User: The target is a DUF4019 domain-containing protein.

Target sequence: MKHRFTKLAATTLLMSFAAGAMAAGTSADELLHDADAVLQQIDASHGGALWDNAAPFVKTKFERAQFITQLQQQRQSYGAVSSRGWASVTRLQYTNSHDVPDGLYANVDYASHTTDGQTVFELVSFRLESDGQWRLVGYNARRNQERNATVQPAAPKP

Starting minibinder: MKLTVVKIKALTDGYQRILLKDEEAEVDTYYYLYLEEDDDGVVTAYFFTEDGELLLTINDERLNKLSLSERADKAIAKIEA

A model of the two together, with the target as the first chain:
Amino acid sequence: MKHRFTKLAATTLLMSFAAGAMAAGTSADELLHDADAVLQQIDASHGGALWDNAAPFVKTKFERAQFITQLQQQRQSYGAVSSRGWASVTRLQYTNSHDVPDGLYANVDYASHTTDGQTVFELVSFRLESDGQWRLVGYNARRNQERNATVQPAAPKP
Amino acid sequence: MKLTVVKIKALTDGYQRILLKDEEAEVDTYYYLYLEEDDDGVVTAYFFTEDGELLLTINDERLNKLSLSERADKAIAKIEA
């Protein structure tokens, strides 16, 4: 299967075709807005809000406190952030993955600057749900963005 | 040709690079679309092959007031037409 989009590809076409307001979960503008909101909630330690916006499969895979603690540990590895700039938005189709359900995912990556002069790359991940909303899958903070992806001309695998 | 957005990367100096996949091609075929906004808010779109050959430049005043997603969609529509 060239696209390996079963139900999600059909849902995406239907949402784009039939219900514009209900289909508002696919644009890069929306992903950037949603990721900004997640980062604000992480900075404010609003774990309940983060959990409430988590994708359903995350809620079956993790307990609430576990999910919140993992996000906080990632954020606590770096100090206060003075500025953030988005670096990339990537759409990812997973099929037959061992780790996550099939579906359309998105990664929003930021280059963030700490008040003590460090650069941190913050990745916010989402899954597109059948209601057309991007739901939170995870957060990861790291020192290096992506070594091989930034120097390779090749496109991400579908 | 039917182009879908795979990745958008923010570059320096007011550029975004958009990786596009041609969904109608028999083999995986990719293109780059660059969006540049100058100091006056004028947006230019540049459409390249994956190997860096410029195929089309779009200077359309309607792009200037659009969001990132709208700029990409409108540029793609011109390319597909």
């Amino acid at each position: 299967m060239k696209h390996r989009f079963t139900k999600l590809a059909a849902t995406t076409l239907l949402m784009s075709f039939a219900a514009g307001a209900m289909a508002a979960g696919t644009s890069a503008d929306e992903l950037l807005h949603d990721a900004d909101a997640v980062l604000q909630q992480i900075d404010a330690s609003h774990g309940g809000a983060l959990w409430d916006n988590a994708a359903p499969f995350v809620k079956t895979k993790f307990e609430r406190a576990q999910f919140i603690t993992q996000l906080q540990q990632q954020r606590q590895s770096y100090g206060a952030v003075s500025s953030r700039g988005w670096a990339s938005v990537t759409r990812l189709q997973y099929t037959n993955s061992h780790d996550v359900p099939d579906g359309l995912y998105a990664n929003v990556d930021y280059a963030s600057h700490t008040t003590d002069g460090q650069t941190v790359f913050e990745l916010v991940s989402f899954r597109l749900e059948s209601d057309g909303q991007w739901r939170l899958v995870g957060y990861n903070a790291r020192r290096n963005q992506e070594r091989n992806a930034t120097v390779q001309p090749a496109a991400p695998k579908p | 040709m039917k182009l879908t957005v795979v990745k958008i990367k923010a570059l320096t100096d007011g550029y975004q690079r958009i990786l596009l996949k041609d969904e109608e091609a028999e083999v995986d075929t990719y293109y780059y679309l660059y969006l540049e906004e100058d100091d006056d808010g004028v947006v230019t779109a540049y459409f390249f092959t994956e190997d860096g050959e410029l195929l089309l430049t779009i200077n359309d005043e309607r792009l200037n007031k659009l969001s990132l997603s709208e700029r990409a969609d409108k540029a793609i529509a011109k390319i597909e037409a």

All structures and outcomes discussed here are computed predictions that no measurement has verified.

I need a binder at least as good as the starting design. Does V6Y clear that bar?

Expert: No, it is predicted to fall far short. Val6, in the binder's first strand, makes a backbone hydrogen bond with the target's Arg91. With tyrosine, no reliable binding arrangement emerges, perhaps because the bulky ring obstructs strand pairing.

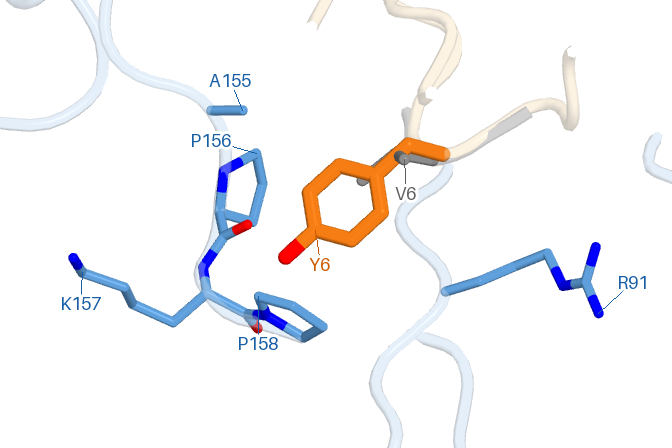
V6Y overlaid on the earlier pose near target Arg91 and Ala155 to Pro158, with the old side chain gray, the new one orange and target residues blue. In every panel, a dashed line is a polar contact in that particular model; the text follows the consensus of the predictions, so the two can differ.

User: Is L68W likely to gain or lose affinity?

Expert: It is predicted to lose a great deal. Leu68, in the binder's second helix, rests against the target's Trp86. Tryptophan leaves the binder without a convincing placement, suggesting that it is too large despite being hydrophobic.

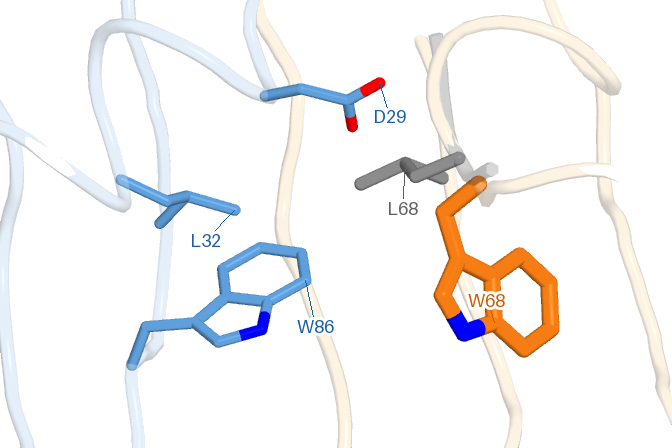
L68W overlaid on the earlier pose, with target Asp29, Leu32 and Trp86.

User: True or false: A10I would favor binding.

Expert: False; it is predicted to disfavor binding strongly. The binder's Ala10, in strand one, touches target Trp86 and Ala87 and pairs backbones with Ala87. The isoleucine complex is uncertain; branching so close to the backbone may crowd that pairing.

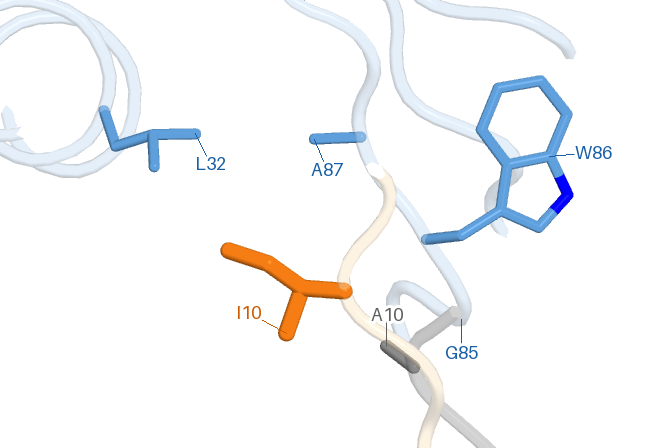
A10I with target Leu32, Gly85, Trp86 and Ala87.

User: Should I expect S69R to leave binding intact, or change it?

Expert: Expect a large change for the worse. Ser69, in the binder's second helix, hydrogen-bonds to target Asp29 and the backbone of Ala28. Arginine could complement the aspartate's charge, yet no dependable complex forms, so space probably matters more here.

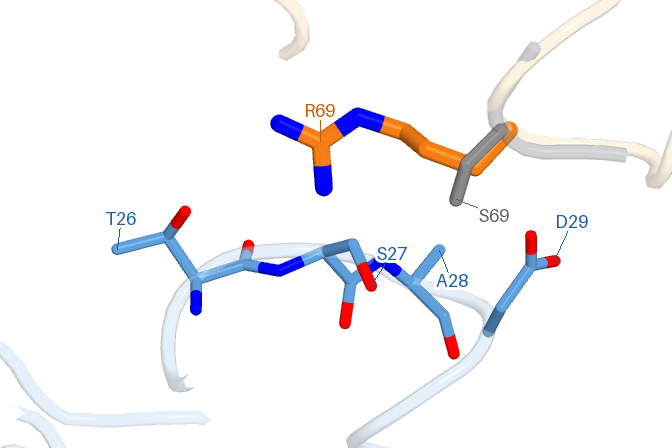
S69R overlaid on the earlier pose, with target Thr26 to Asp29.

User: What happens to binding if we go with L68R?

Expert: Predicted binding gets much weaker, with no clear docking position. The mutation puts a charge where the binder's leucine meets target Trp86, probably spoiling a hydrophobic contact.

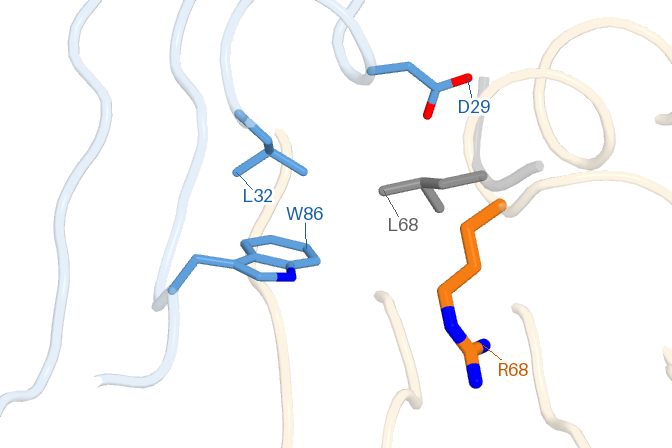
L68R overlaid on the earlier pose, with target Asp29, Leu32 and Trp86.

User: Is L19Y at least as good as the incumbent?

Expert: No, it is predicted to fall short. Neither residue at this position in the binder's second strand keeps in contact with the target. The binder shifts, but the contacts don't explain the loss.

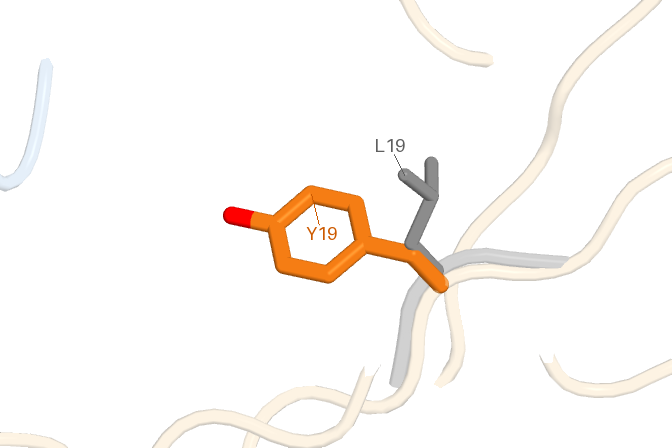
L19Y with the old binder overlaid on the new pose and no target residue close enough to draw.

User: Assess whether K7Q is likely to gain or lose affinity.

Expert: A large loss is predicted. Lys7, in the binder's first strand, lies against target Thr90, while glutamine yields no trustworthy arrangement. Lysine's longer hydrocarbon stretch or its charge may be needed.

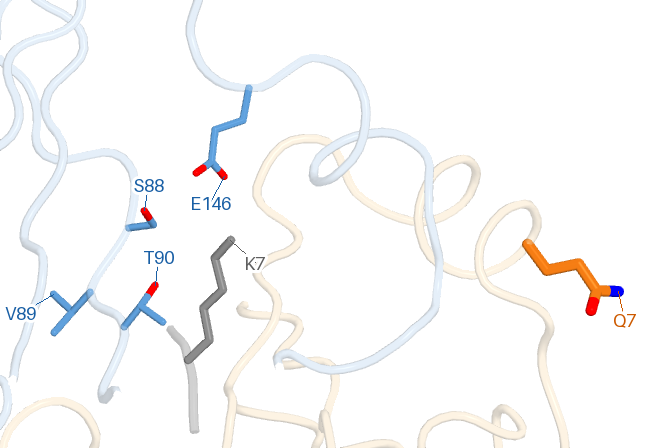
K7Q overlaid on the earlier pose, with target Ser88, Val89, Thr90 and Glu146.

User: True or false: A10K would favor binding.

Expert: True, by a large predicted margin, and it becomes the incumbent. Lysine keeps alanine's contacts with target Trp86 and Ala87. The binder repositions, and its Val5 backbone gains a hydrogen bond to target Arg91. A flexible, unbranched chain may cover the tryptophan better without isoleucine's crowding.

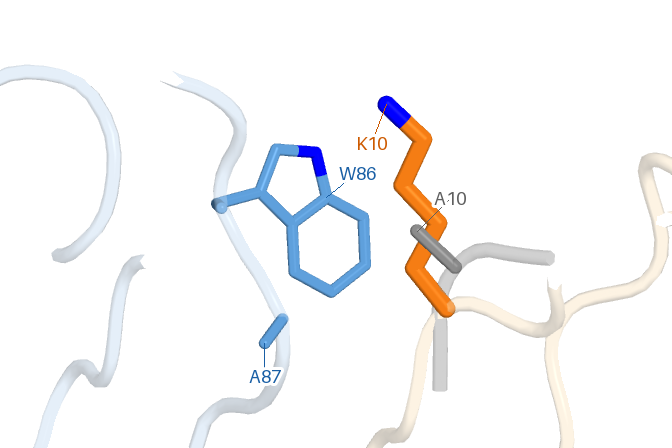
A10K with target Trp86 and Ala87.

User: Should I expect R17Q to leave binding intact, or change it?

Expert: Expect it to stay intact; the incumbent is unchanged. Arg17, in the binder's second strand, has no lasting target contact, and glutamine only grazes target Gln152. A shift brings binder Tyr34 and Phe48 against target Ala155 and Pro156, while the binder's Val5 loses its bond to target Arg91. These changes may cancel out.

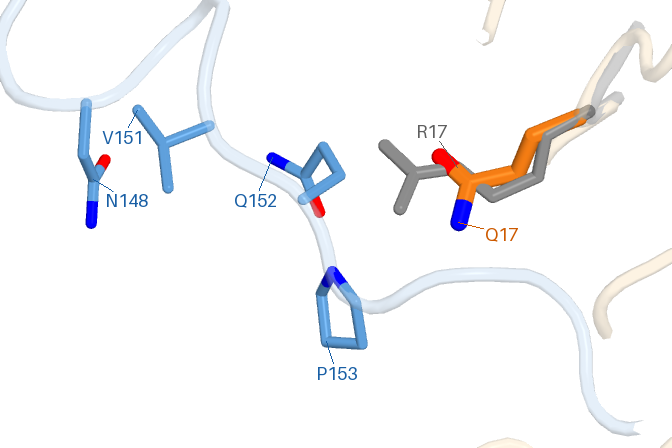
R17Q with target Asn148, Val151, Gln152 and Pro153.

User: What happens if we go with S69G this round?

Expert: Predicted binding improves, making A10K+S69G the incumbent. Glycine gives up serine's side-chain contacts but keeps the backbone hydrogen bond to target Asp29. As the binder moves, its Asp73 meets target Gly25 and its Val5 releases target Arg91. Together with the arginine result, this suggests that a tiny residue lets the helix settle closer.

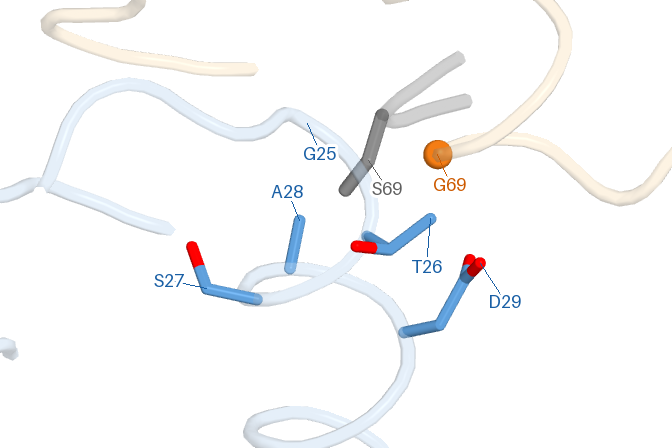
S69G with target Gly25 to Asp29.

User: I need to match the incumbent or beat it. Does K10W clear that bar?

Expert: No, it is predicted to fall far short. Tryptophan retains the contacts with target Trp86 and Ala87 and even adds a backbone hydrogen bond to Trp86, so the contacts don't explain the loss. The binder does shift, possibly to accommodate the rigid ring.

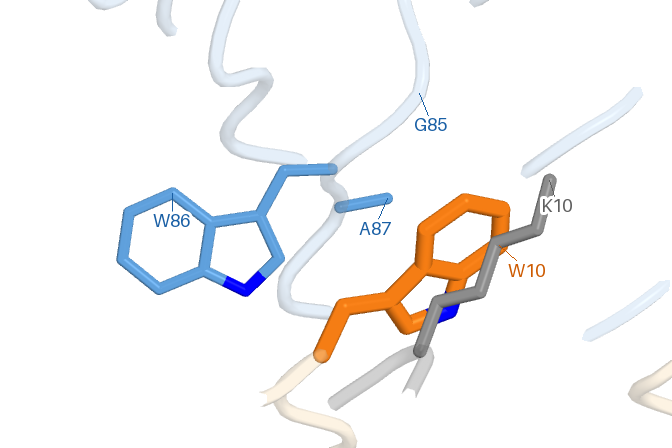
K10W with target Gly85, Trp86 and Ala87.

User: Is L68N likely to gain or lose affinity?

Expert: It is expected to lose heavily, and its placement is unresolved. Short, polar asparagine probably cannot replace leucine against target Trp86. With tryptophan and arginine also faring badly, both size and hydrophobicity seem to matter.

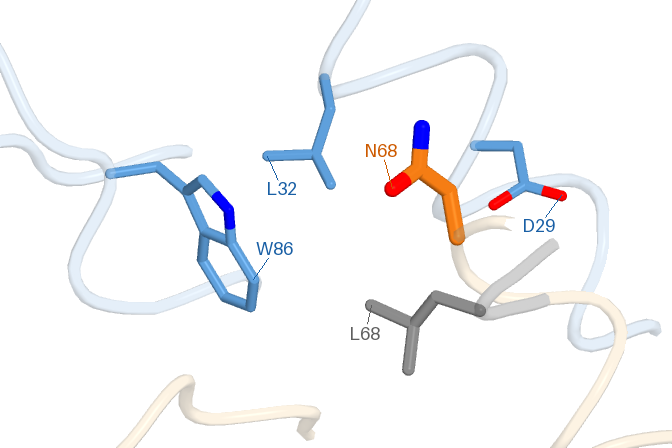
L68N overlaid on the earlier pose, with target Asp29, Leu32 and Trp86.

User: True or false: K9S would favor binding.

Expert: False; predicted binding is about the same, so the binder keeps Lys9. Either residue at this first-strand position only brushes target Trp86, Ala87 and Ser88. The binder's Lys10 stops packing against target Ala87, at no apparent cost.

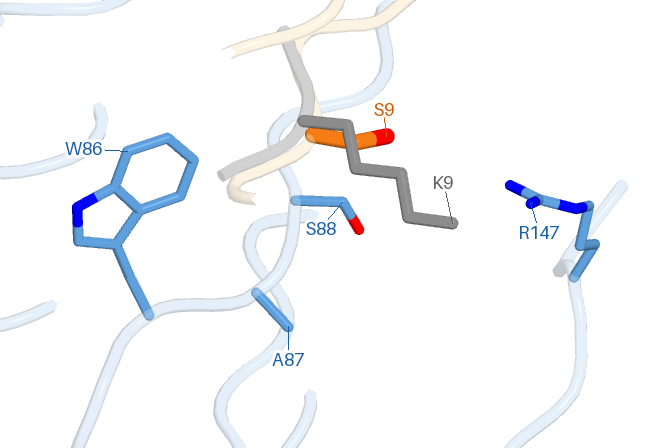
K9S with target Trp86, Ala87, Ser88 and Arg147.

User: Should I expect S67Q to leave binding intact, or change it?

Expert: Expect a change, much for the worse. Ser67, in the loop before the binder's second helix, hydrogen-bonds to target Asp29. Glutamine gives no credible complex; although also polar, it is probably too long to reproduce that bond.

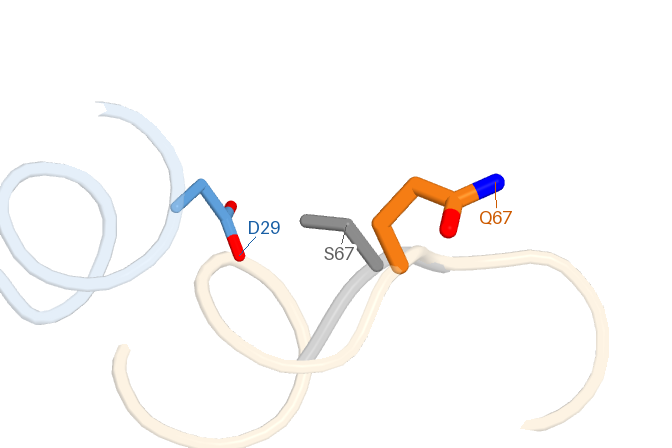
S67Q overlaid on the earlier pose, with target Asp29.

User: What happens to binding with Y46Q?

Expert: It is predicted to improve, and the mutation joins the incumbent. Tyr46, in the binder's fourth strand, leans on the target's terminal Pro158, whereas glutamine has no persistent partner. Binder Lys10 gains a hydrogen bond to the target's Trp86 backbone and loses its packing against Ala87. Releasing the target's tail may let the main interface settle better.

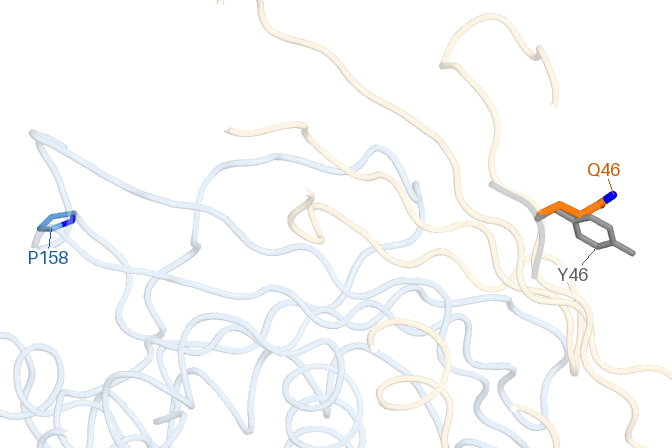
Y46Q with target Pro158.

User: Is V5E at least as good as the incumbent?

Expert: No, it is predicted to be far worse. Val5, in the binder's first strand, only skims target Arg91. Glutamate instead lies against target Thr90 and Leu92 in a different binding arrangement, suggesting that the original one accommodates this charge poorly.

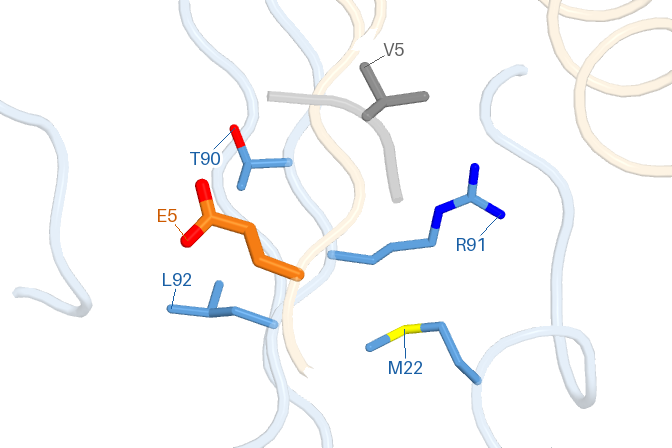
V5E with the old binder overlaid on the new pose, near target Met22, Thr90, Arg91 and Leu92.

User: Assess whether V6N is likely to gain or lose affinity.

Expert: Likely neither; predicted affinity holds, and the incumbent stays. Asparagine preserves the backbone bond with target Arg91, while binder Thr4 and Val5 pick up contacts with target Ala23. The pairing seems to accept a compact side chain, polar or not, though it cannot take tyrosine.

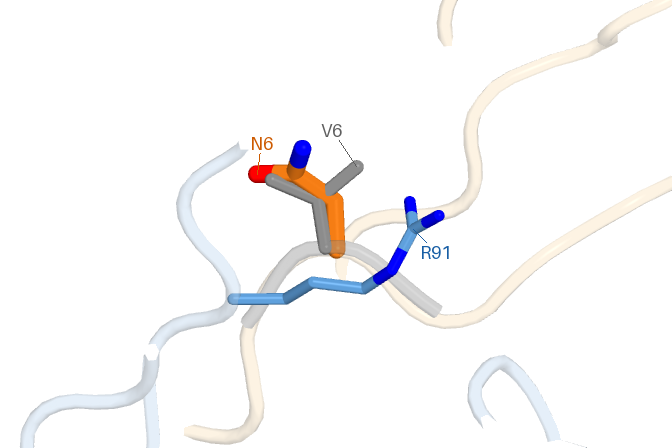
V6N with the old binder overlaid on the new pose, near target Arg91.

User: True or false: K9M would favor binding.

Expert: False; modelled binding is essentially unaffected, and the mutation is not kept. Like lysine and serine, methionine makes only glancing contact with target Trp86, Ala87 and Ser88, which probably explains the tolerance.

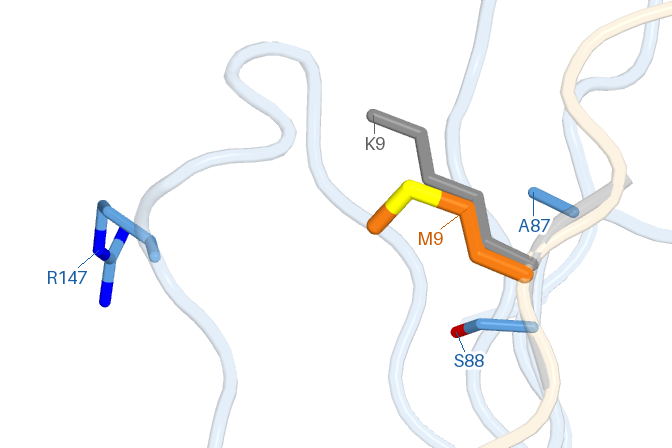
K9M with target Ala87, Ser88 and Arg147.

User: Which design is best overall?

Expert: A10K+S69G+Y46Q, which is predicted to bind far better than the start and has a confidently modelled interface.

Its sequence: MKLTVVKIKKLTDGYQRILLKDEEAEVDTYYYLYLEEDDDGVVTAQFFTEDGELLLTINDERLNKLSLGERADKAIAKIEA

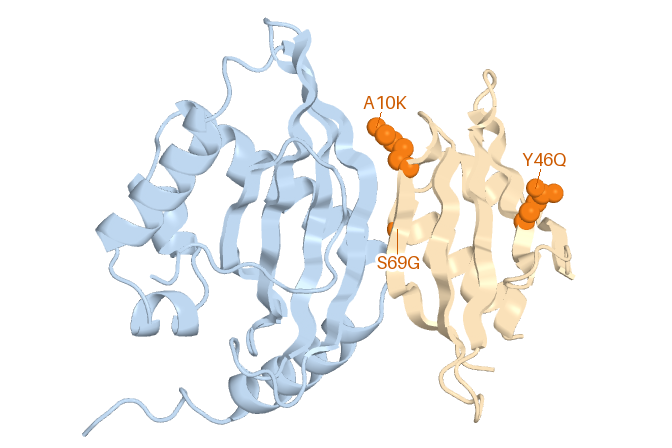
The whole final complex, with the target pale blue, the binder pale orange and side chains that differ from the start as orange spheres.

User: What does this target want from a binder?

Expert: The predictions favor two anchors. One is a strand in which binder positions 6, 8 and 10 pair backbones with target Arg91, Val89 and Ala87. It does best with a compact residue at 6, lysine at 7 against target Thr90, and flexible lysine at 10. The binder's Ile8, Lys10, Gln16 and Leu68 gather around target Trp86, with medium-sized, hydrophobic leucine preferred at 68.

The other anchor is the start of the binder's second helix. Small, polar Ser67 and the Gly69 backbone hydrogen-bond to target Asp29, while binder Asp73 bonds to the backbones of target Gly25 and Thr26. Elsewhere on the binder, glutamine is favored over tyrosine at 46, and positions 9 and 17 tolerate the changes tried.

On the binder, the predictions argue against large aromatics at 6, 10 and 68, isoleucine at 10, arginine or asparagine at 68, and long side chains at 67 and 69. They also disfavor glutamate at 5, glutamine at 7 and tyrosine at 19.